Interviewer: The target is a protein from Pleocyemata containing a calcium/calmodulin-dependent protein kinase II association domain.

Its sequence is: MWYICLASHSVTNSYLFTARKQEIIKATEQLVDCINSGDFEGYTKICDTHLTSFEPEALGNLVEGLEFHKFYFDNVLGKNCKAINTMIMNPHVHLLGEDAACIAYIRLTQYMDKHGQAHTQQSEETRVWQRRDHKWQCMHFHRSGSPSSPFAMGTK

The starting binder is: SSKKRELIEILNELLRDNGKTDEEVAAIALKLAEELFPDDKELADELIDIIREYPGNMRTAMNMIILVLQQ

Predicted starting complex, target first:
């Protein structure tokens, strides 16, 4: 009885850390699914209203709030390409206490261009999550694209 | 086009300029939308609409315009 209780406590602690990390991975998958399906309403339920981000389309300028993302959903997503599949690869979750987490991962998006050719786009992403009122919300993210040499970019 | 690239560069400079109000930035952006695209009324009107829809949030408006100009 006693050693079963001790073993149960140890397993329970490991299970809780694993389960919480899985919550963050699932939240990230849900957010990416909203992007891929063009579901801005769902996106706003997963993101804080004061979400901040760095992303390539803003050319190094900080994006604040959800209005830029609404514009992106309405005017950019799906116009020239159809997403076939999206995968989150090598996710690493840093638990920052009970109610915050940071996830880093590689996102691979398979899509078909307007000429019927299949492509894979890679981005590297870091997202900061906070739990409020029993819900995980994305507070900030940084999305980059394929690596490039800063010296090579200066030639254009 | 070179005019799109020129506007992007000016907007990026405006985003970094801490000395201008949203009203000052909006006035500059409106003037440039009309002056740089006299032969593309649809683009100019889209840019003007964005600027006028977000008068208290010119950082967001300029990020949207930069996105449009990259299309």
């Amino acid at each position: 009885m006693w050693y079963i209780c001790l073993a149960s406590h140890s397993v329970t602690n490991s299970y809780l850390f694993t389960a919480r990390k899985q919550e963050i991975i699932k939240a990230t998958e849900q957010l990416v699914d909203c992007i891929n399906s063009g579901d801005f309403e769902g996106y706003t339920k997963i993101c804080d209203t004061h979400l901040t981000s760095f992303e390539p389309e803003a050319l190094g300028n900080l994006v604040e709030g959800l209005e830029f993302h609404k514009f992106y959903f309405d005017n950019v997503l799906g116009k020239n390409c159809k997403a076939i599949n999206t995968m989150i690869m090598n996710p690493h979750v840093h638990l920052l206490g009970e109610d915050a987490a940071c996830i880093a991962y590689i996102r691979l998006t398979q899509y078909m261009d307007k000429h019927g050719q299949a492509h894979t786009q890679q981005s590297e992403e870091t997202r900061v999550w906070q739990r409020r009122d029993h819900k995980w919300q994305c507070m900030h993210f940084h999305r980059s694209g394929s690596p490039s040499s800063p010296f090579a970019m200066g030639t254009k | 086009s070179s005019k799109k690239r020129e506007l992007i560069e000016i907007l990026n400079e405006l985003l970094r300029d801490n000395g201008k109000t949203d009203e000052e930035v909006a006035a500059i952006a409106l003037k440039l939308a009309e002056e740089l695209f006299p032969d593309d009324k649809e683009l100019a009107d889209e840019l003007i609409d964005i600027i006028r829809e977000y008068p208290g949030n010119m950082r967001t408006a300029m990020n949207m315009i930069i996105l449009v100009l990259q299309q």

Designer: All structures and effects on binding here are computed predictions, not measurements.

Interviewer: What does L to Y at position 67 do, in the binder's fourth helix?

Designer: The mutant scores below the starting design, which remains the baseline. Leucine nestles among target E57, F68, F71, Y72 and V76, whereas tyrosine leaves the binder without a reliable placement. Its larger, hydroxyl-bearing ring may fit this mostly hydrophobic pocket poorly.

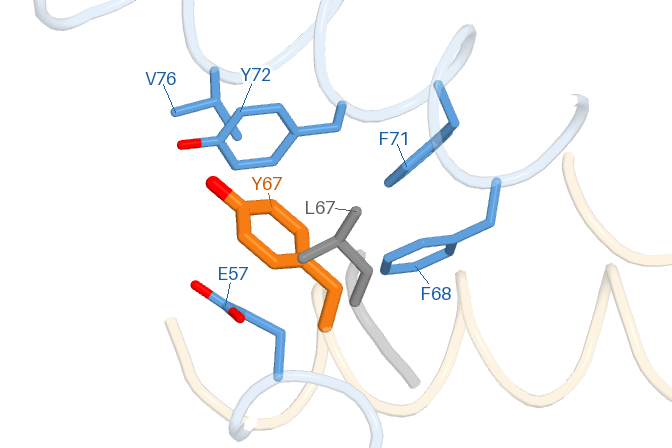
L to Y at position 67, with the old side chain gray, the new one orange, and target E57, F68, F71, Y72 and V76 blue. Only one of the repeated predictions is pictured each time, with dashes for its possible hydrogen bonds; the description keeps to bonds found in a majority of the models.

Interviewer: And N to D at position 12, in the first helix?

Designer: The modelled interaction gets weaker. Asparagine hydrogen-bonds to target N61, and with aspartate the binding arrangement is uncertain. Trading a hydrogen-bond donor for a negative charge could be the cause.

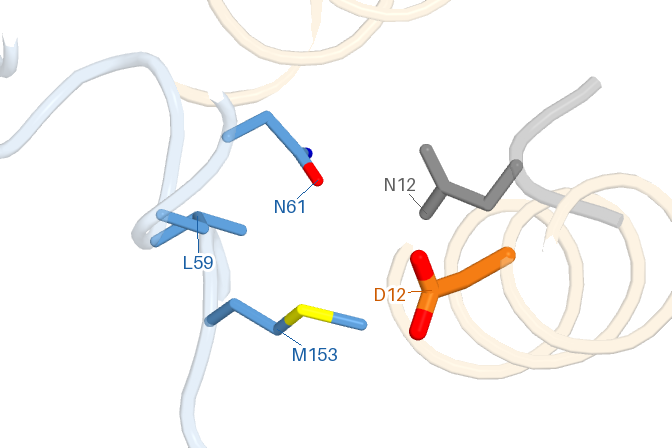
N to D at position 12, with target L59, N61 and M153.

Interviewer: What about N to F at position 63, in the fourth helix, together with Q to M at position 71, at the binder's tail?

Designer: The modelled interface improves, and this pair becomes the baseline. Asparagine touches target F68 and hydrogen-bonds to the backbone of L62; phenylalanine lies against A58, N61, L62, V63 and F68, while binder R59 takes over the backbone bond. Methionine rests on target V76, which glutamine only grazes. Added hydrophobic packing probably helps, but I cannot credit either substitution alone.

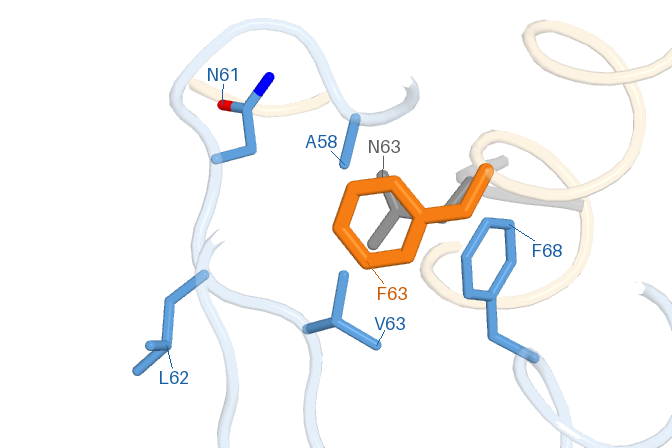
N to F at position 63, with target A58, N61, L62, V63 and F68.

Interviewer: How does E to W at position 46 fare, in the third helix?

Designer: It scores above the baseline and is carried forward. Glutamate has no lasting contact with the target, while tryptophan reaches target F71 and N75. Its broad ring plausibly extends the packing around F71.

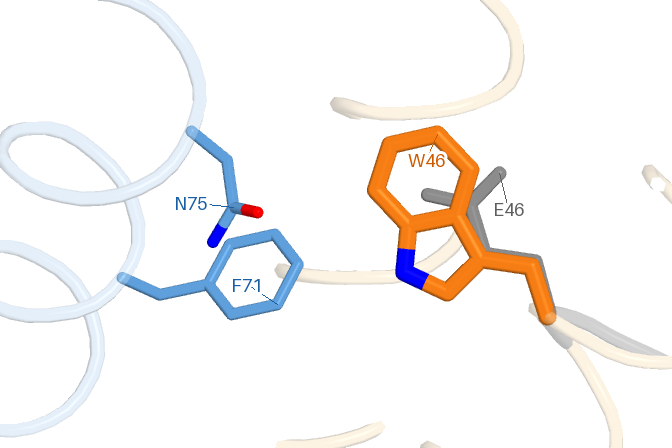
E to W at position 46, with target F71 and N75.

Interviewer: What happens with N to Q at position 12?

Designer: The predicted effect is strongly negative. Asparagine's bond to target N61 gives way to a complex that cannot be modelled with confidence. Glutamine keeps the amide but is longer, so alongside the aspartate result, this suggests that both reach and chemistry matter.

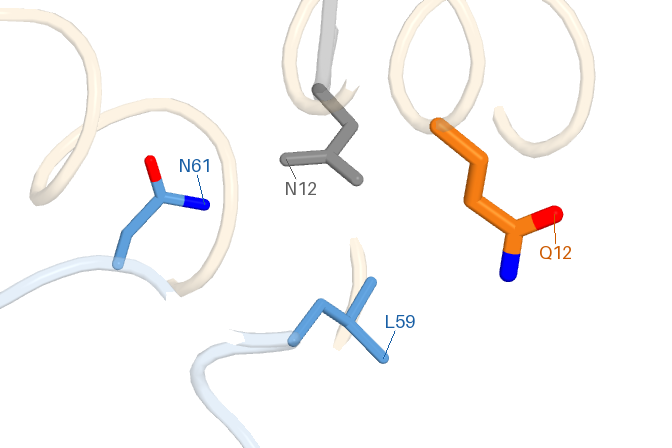
N to Q at position 12, with target L59 and N61.

Interviewer: And R to Y at position 59, in the fourth helix?

Designer: This mutant is far inferior by the score. Arginine hydrogen-bonds to the backbone of target L62. With tyrosine, the binder's placement is too uncertain for contacts to explain the drop.

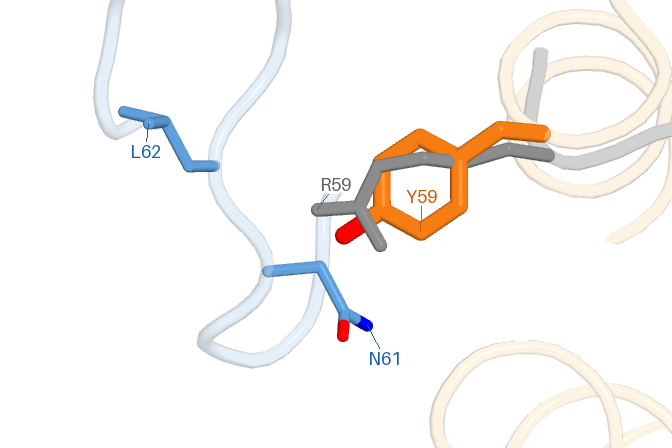
R to Y at position 59, with target N61 and L62.

Interviewer: What comes of L to E at position 67?

Designer: The modelled interaction gets much weaker, and no dependable arrangement emerges. Glutamate would put a charge where leucine meets the target's F68, F71 and Y72 rings. Together with the tyrosine result, that points to a pocket suited to a moderately sized nonpolar side chain.

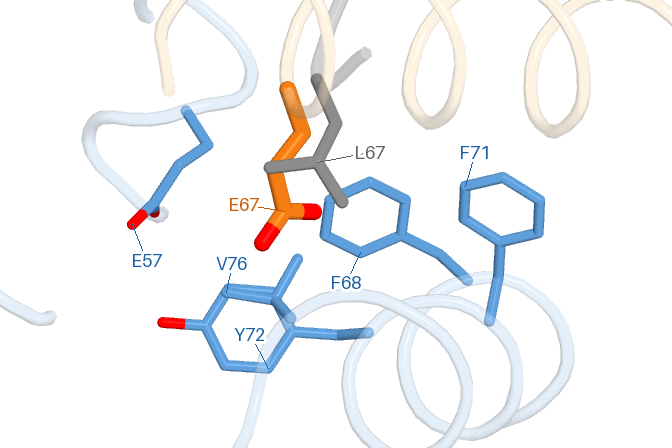
L to E at position 67, overlaid on the earlier design's pose, with target E57, F68, F71, Y72 and V76.

Interviewer: Next door, what about I to T at position 66?

Designer: It scores below the baseline. Both side chains touch target L59, but the smaller, more polar threonine probably covers it less well. Binder Q70 also loses its hydrogen bond to the backbone of target E57, though binder Y54 gains contact with target E67.

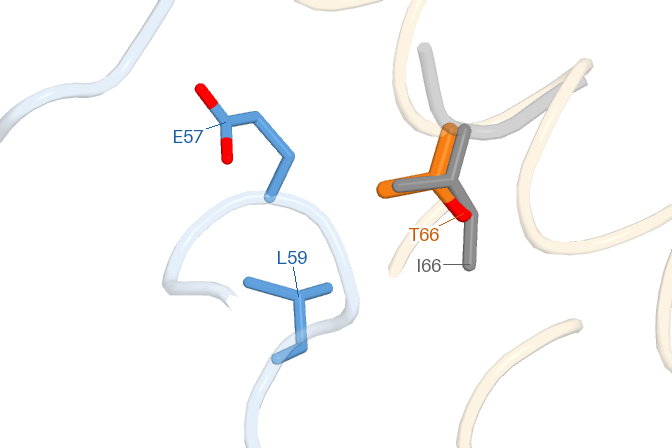
I to T at position 66, with target E57 and L59.

Interviewer: And V to I at position 68, on the same helix?

Designer: The modelled interface deteriorates sharply. Valine sits against target F71, while the isoleucine mutant cannot be placed reliably. There may be no room for even one extra carbon.

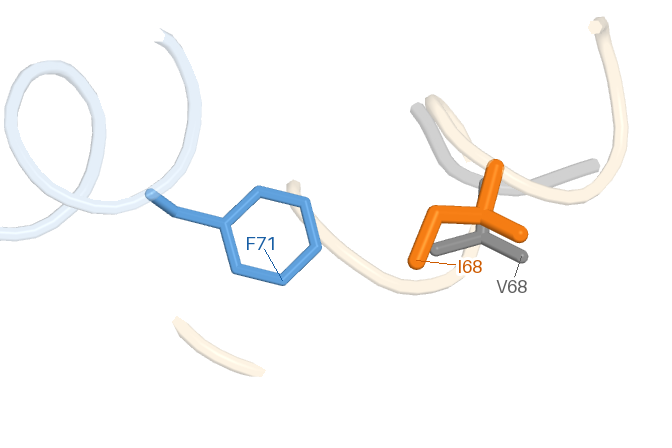
V to I at position 68, with target F71.

Interviewer: What does I to P at position 50 do, in the third helix?

Designer: Its predicted effect is negative. Proline keeps isoleucine's contact with target F71, but other contacts shift: binder L15 leaves target N61, for example, and binder R59 loses its bond to target L62. Proline lacks the backbone hydrogen that helices rely on, so it may distort this one and alter the binder's seating.

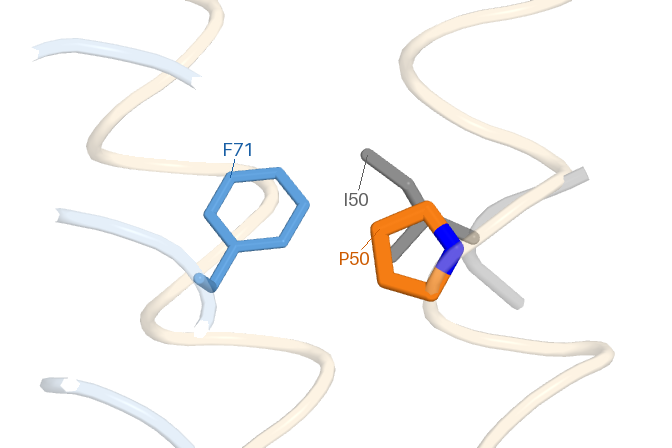
I to P at position 50, with target F71.

Interviewer: How about L to R at position 15, in the first helix?

Designer: That scores far below the baseline. Leucine leans on target N61, and with arginine there is no trustworthy binding geometry. A long, charged side chain is perhaps hard to accommodate against this target loop.

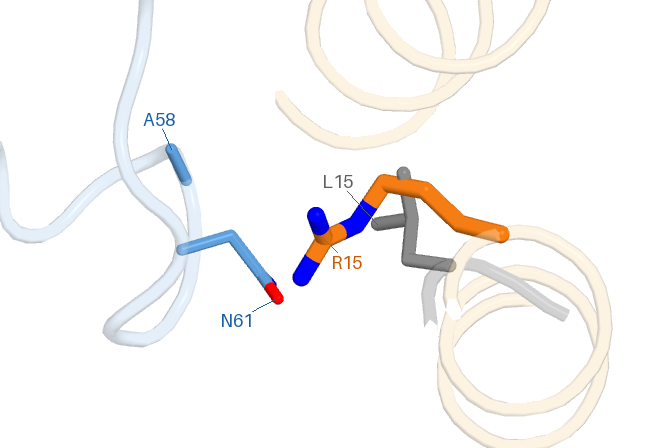
L to R at position 15, overlaid on the earlier design's pose, with target A58 and N61.

Interviewer: And F to L at position 63?

Designer: The modelled interaction gets much stronger, making this the new baseline. Leucine keeps phenylalanine's contacts with target N61, V63 and F68 but gives up A58, and binder Q70 regains a contact with target L59. I infer that the smaller hydrophobic group lets the helix settle more comfortably against the loop.

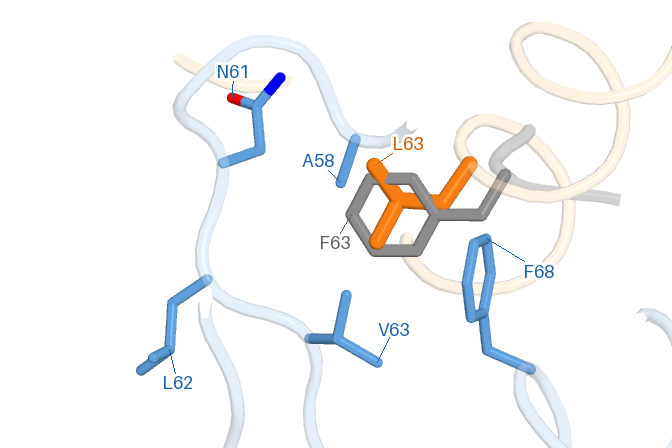
F to L at position 63, with target A58, N61, L62, V63 and F68.

Interviewer: What about L to N at position 32, in the second helix, combined with R to Y at position 59?

Designer: The pair is inferior by the score. Neither residue at position 32 steadily touches the target. Tyrosine keeps the backbone bond to target L62 and also presses against that residue, but lacks the salt bridge arginine now makes with target E64. Binder W46 also loses touch with target N75. This mutant alone cannot tell us which substitution is responsible.

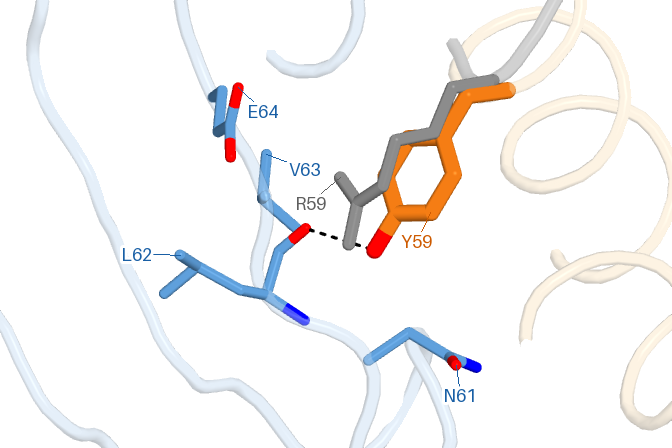
R to Y at position 59, with target N61, L62, V63 and E64.

Interviewer: How does L to I at position 15 fare?

Designer: It scores about level with the baseline, so leucine stays. Both residues lie against target N61, consistent with their similar size and nonpolar character. Binder R16 gains hydrogen bonds to target N61 and the L59 backbone, while binder Q70 slips off L59.

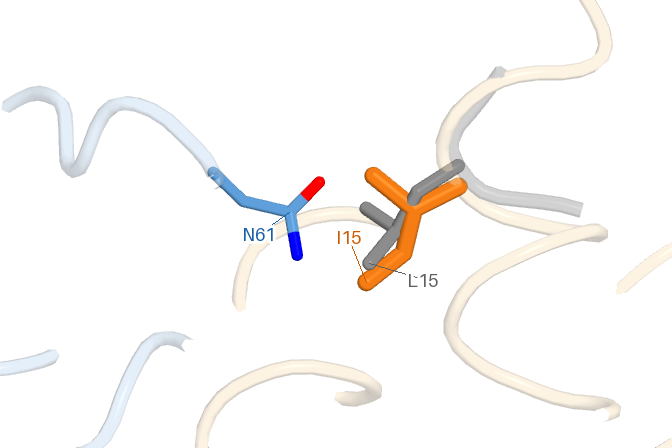
L to I at position 15, with target N61.

Interviewer: And T to K at position 60, in the fourth helix?

Designer: The modelled interface deteriorates greatly. Threonine fits against target E67 and F68; lysine instead forms a salt bridge with E67 and a hydrogen bond to the E64 backbone. Meanwhile, binder W46, I50 and N57 lose their contacts with target N75, F71 and E67, respectively. The long side chain seems to disturb more than its charge pairing repays.

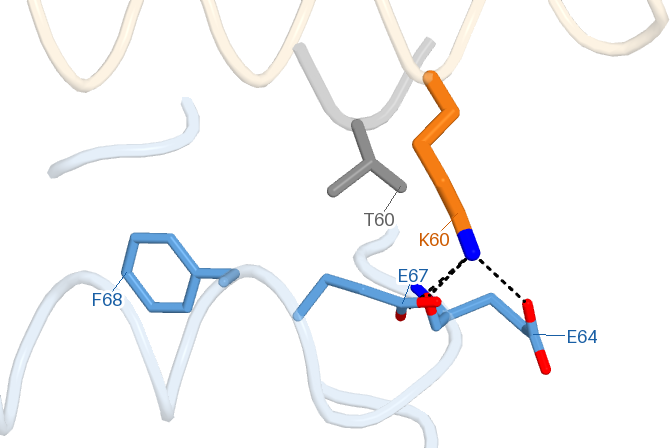
T to K at position 60, with target E64, E67 and F68.

Interviewer: What does E to D at position 9 do, in the first helix?

Designer: The predicted effect is roughly neutral, and the baseline stands. Neither residue has a stable target contact, so shortening the side chain while keeping its charge presumably changes little.

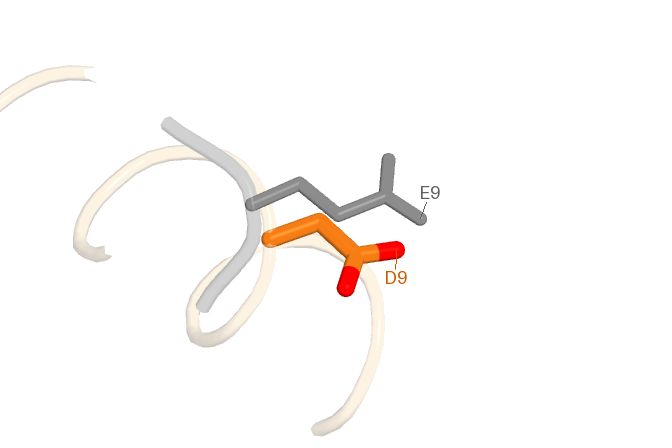
E to D at position 9, with no target residue near enough to draw.

Interviewer: And R to Y at position 59 by itself, on the present baseline?

Designer: The modelled interaction is essentially unchanged, so arginine stays. Tyrosine preserves the backbone bond to target L62, and its packing there may offset the lost salt bridge to target E64. That implicates L to N at position 32 in the paired mutant's decline, possibly through the binder's own fold. Tyrosine's large predicted penalty beside binder F63 is absent beside L63, perhaps because two rings a helical turn apart crowd each other.

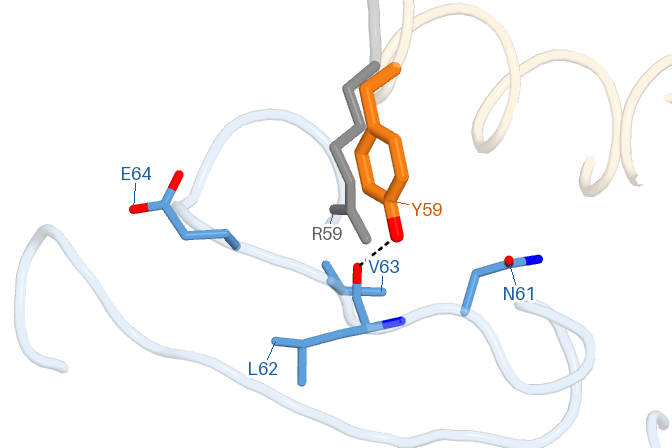
R to Y at position 59, with target N61, L62, V63 and E64.

Interviewer: Which design is best overall?

Designer: The one carrying E to W at position 46, N to L at position 63 and Q to M at position 71. It scores far above the start, and its interface is predicted with confidence.

Its sequence is: SSKKRELIEILNELLRDNGKTDEEVAAIALKLAEELFPDDKELADWLIDIIREYPGNMRTAMLMIILVLQM

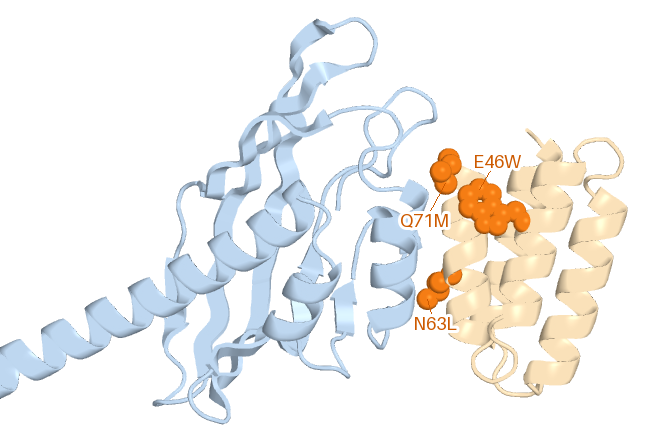
The whole final complex, with the target pale blue, the binder pale orange and side chains that differ from the start as orange spheres.

Interviewer: So what does this target want from a binder?

Designer: The predictions favor closely fitted hydrophobic side chains over target F68, F71, Y72 and V76. The binder's fourth helix supplies most of them, with L67 in the pocket, M64 and V68 alongside, and the compact T60 nearby. I50 and the broad ring of W46 add cover over target F71. Binder M71 meets target V76, though its separate value is unknown.

Along the target loop from L59 to E64, they favor aliphatic binder residues: leucine at 63, isoleucine at 66, and either at 15. Hydrogen bonds from binder N12, N57, R59 and Q70 border this packing, with a short amide preferred at 12. Position 59 also accepts tyrosine when 63 is leucine.

They argue against glutamate or tyrosine at 67, extra bulk at 68, long charged side chains at 15 or 60, proline at 50, and polar replacements at 66 and probably 32.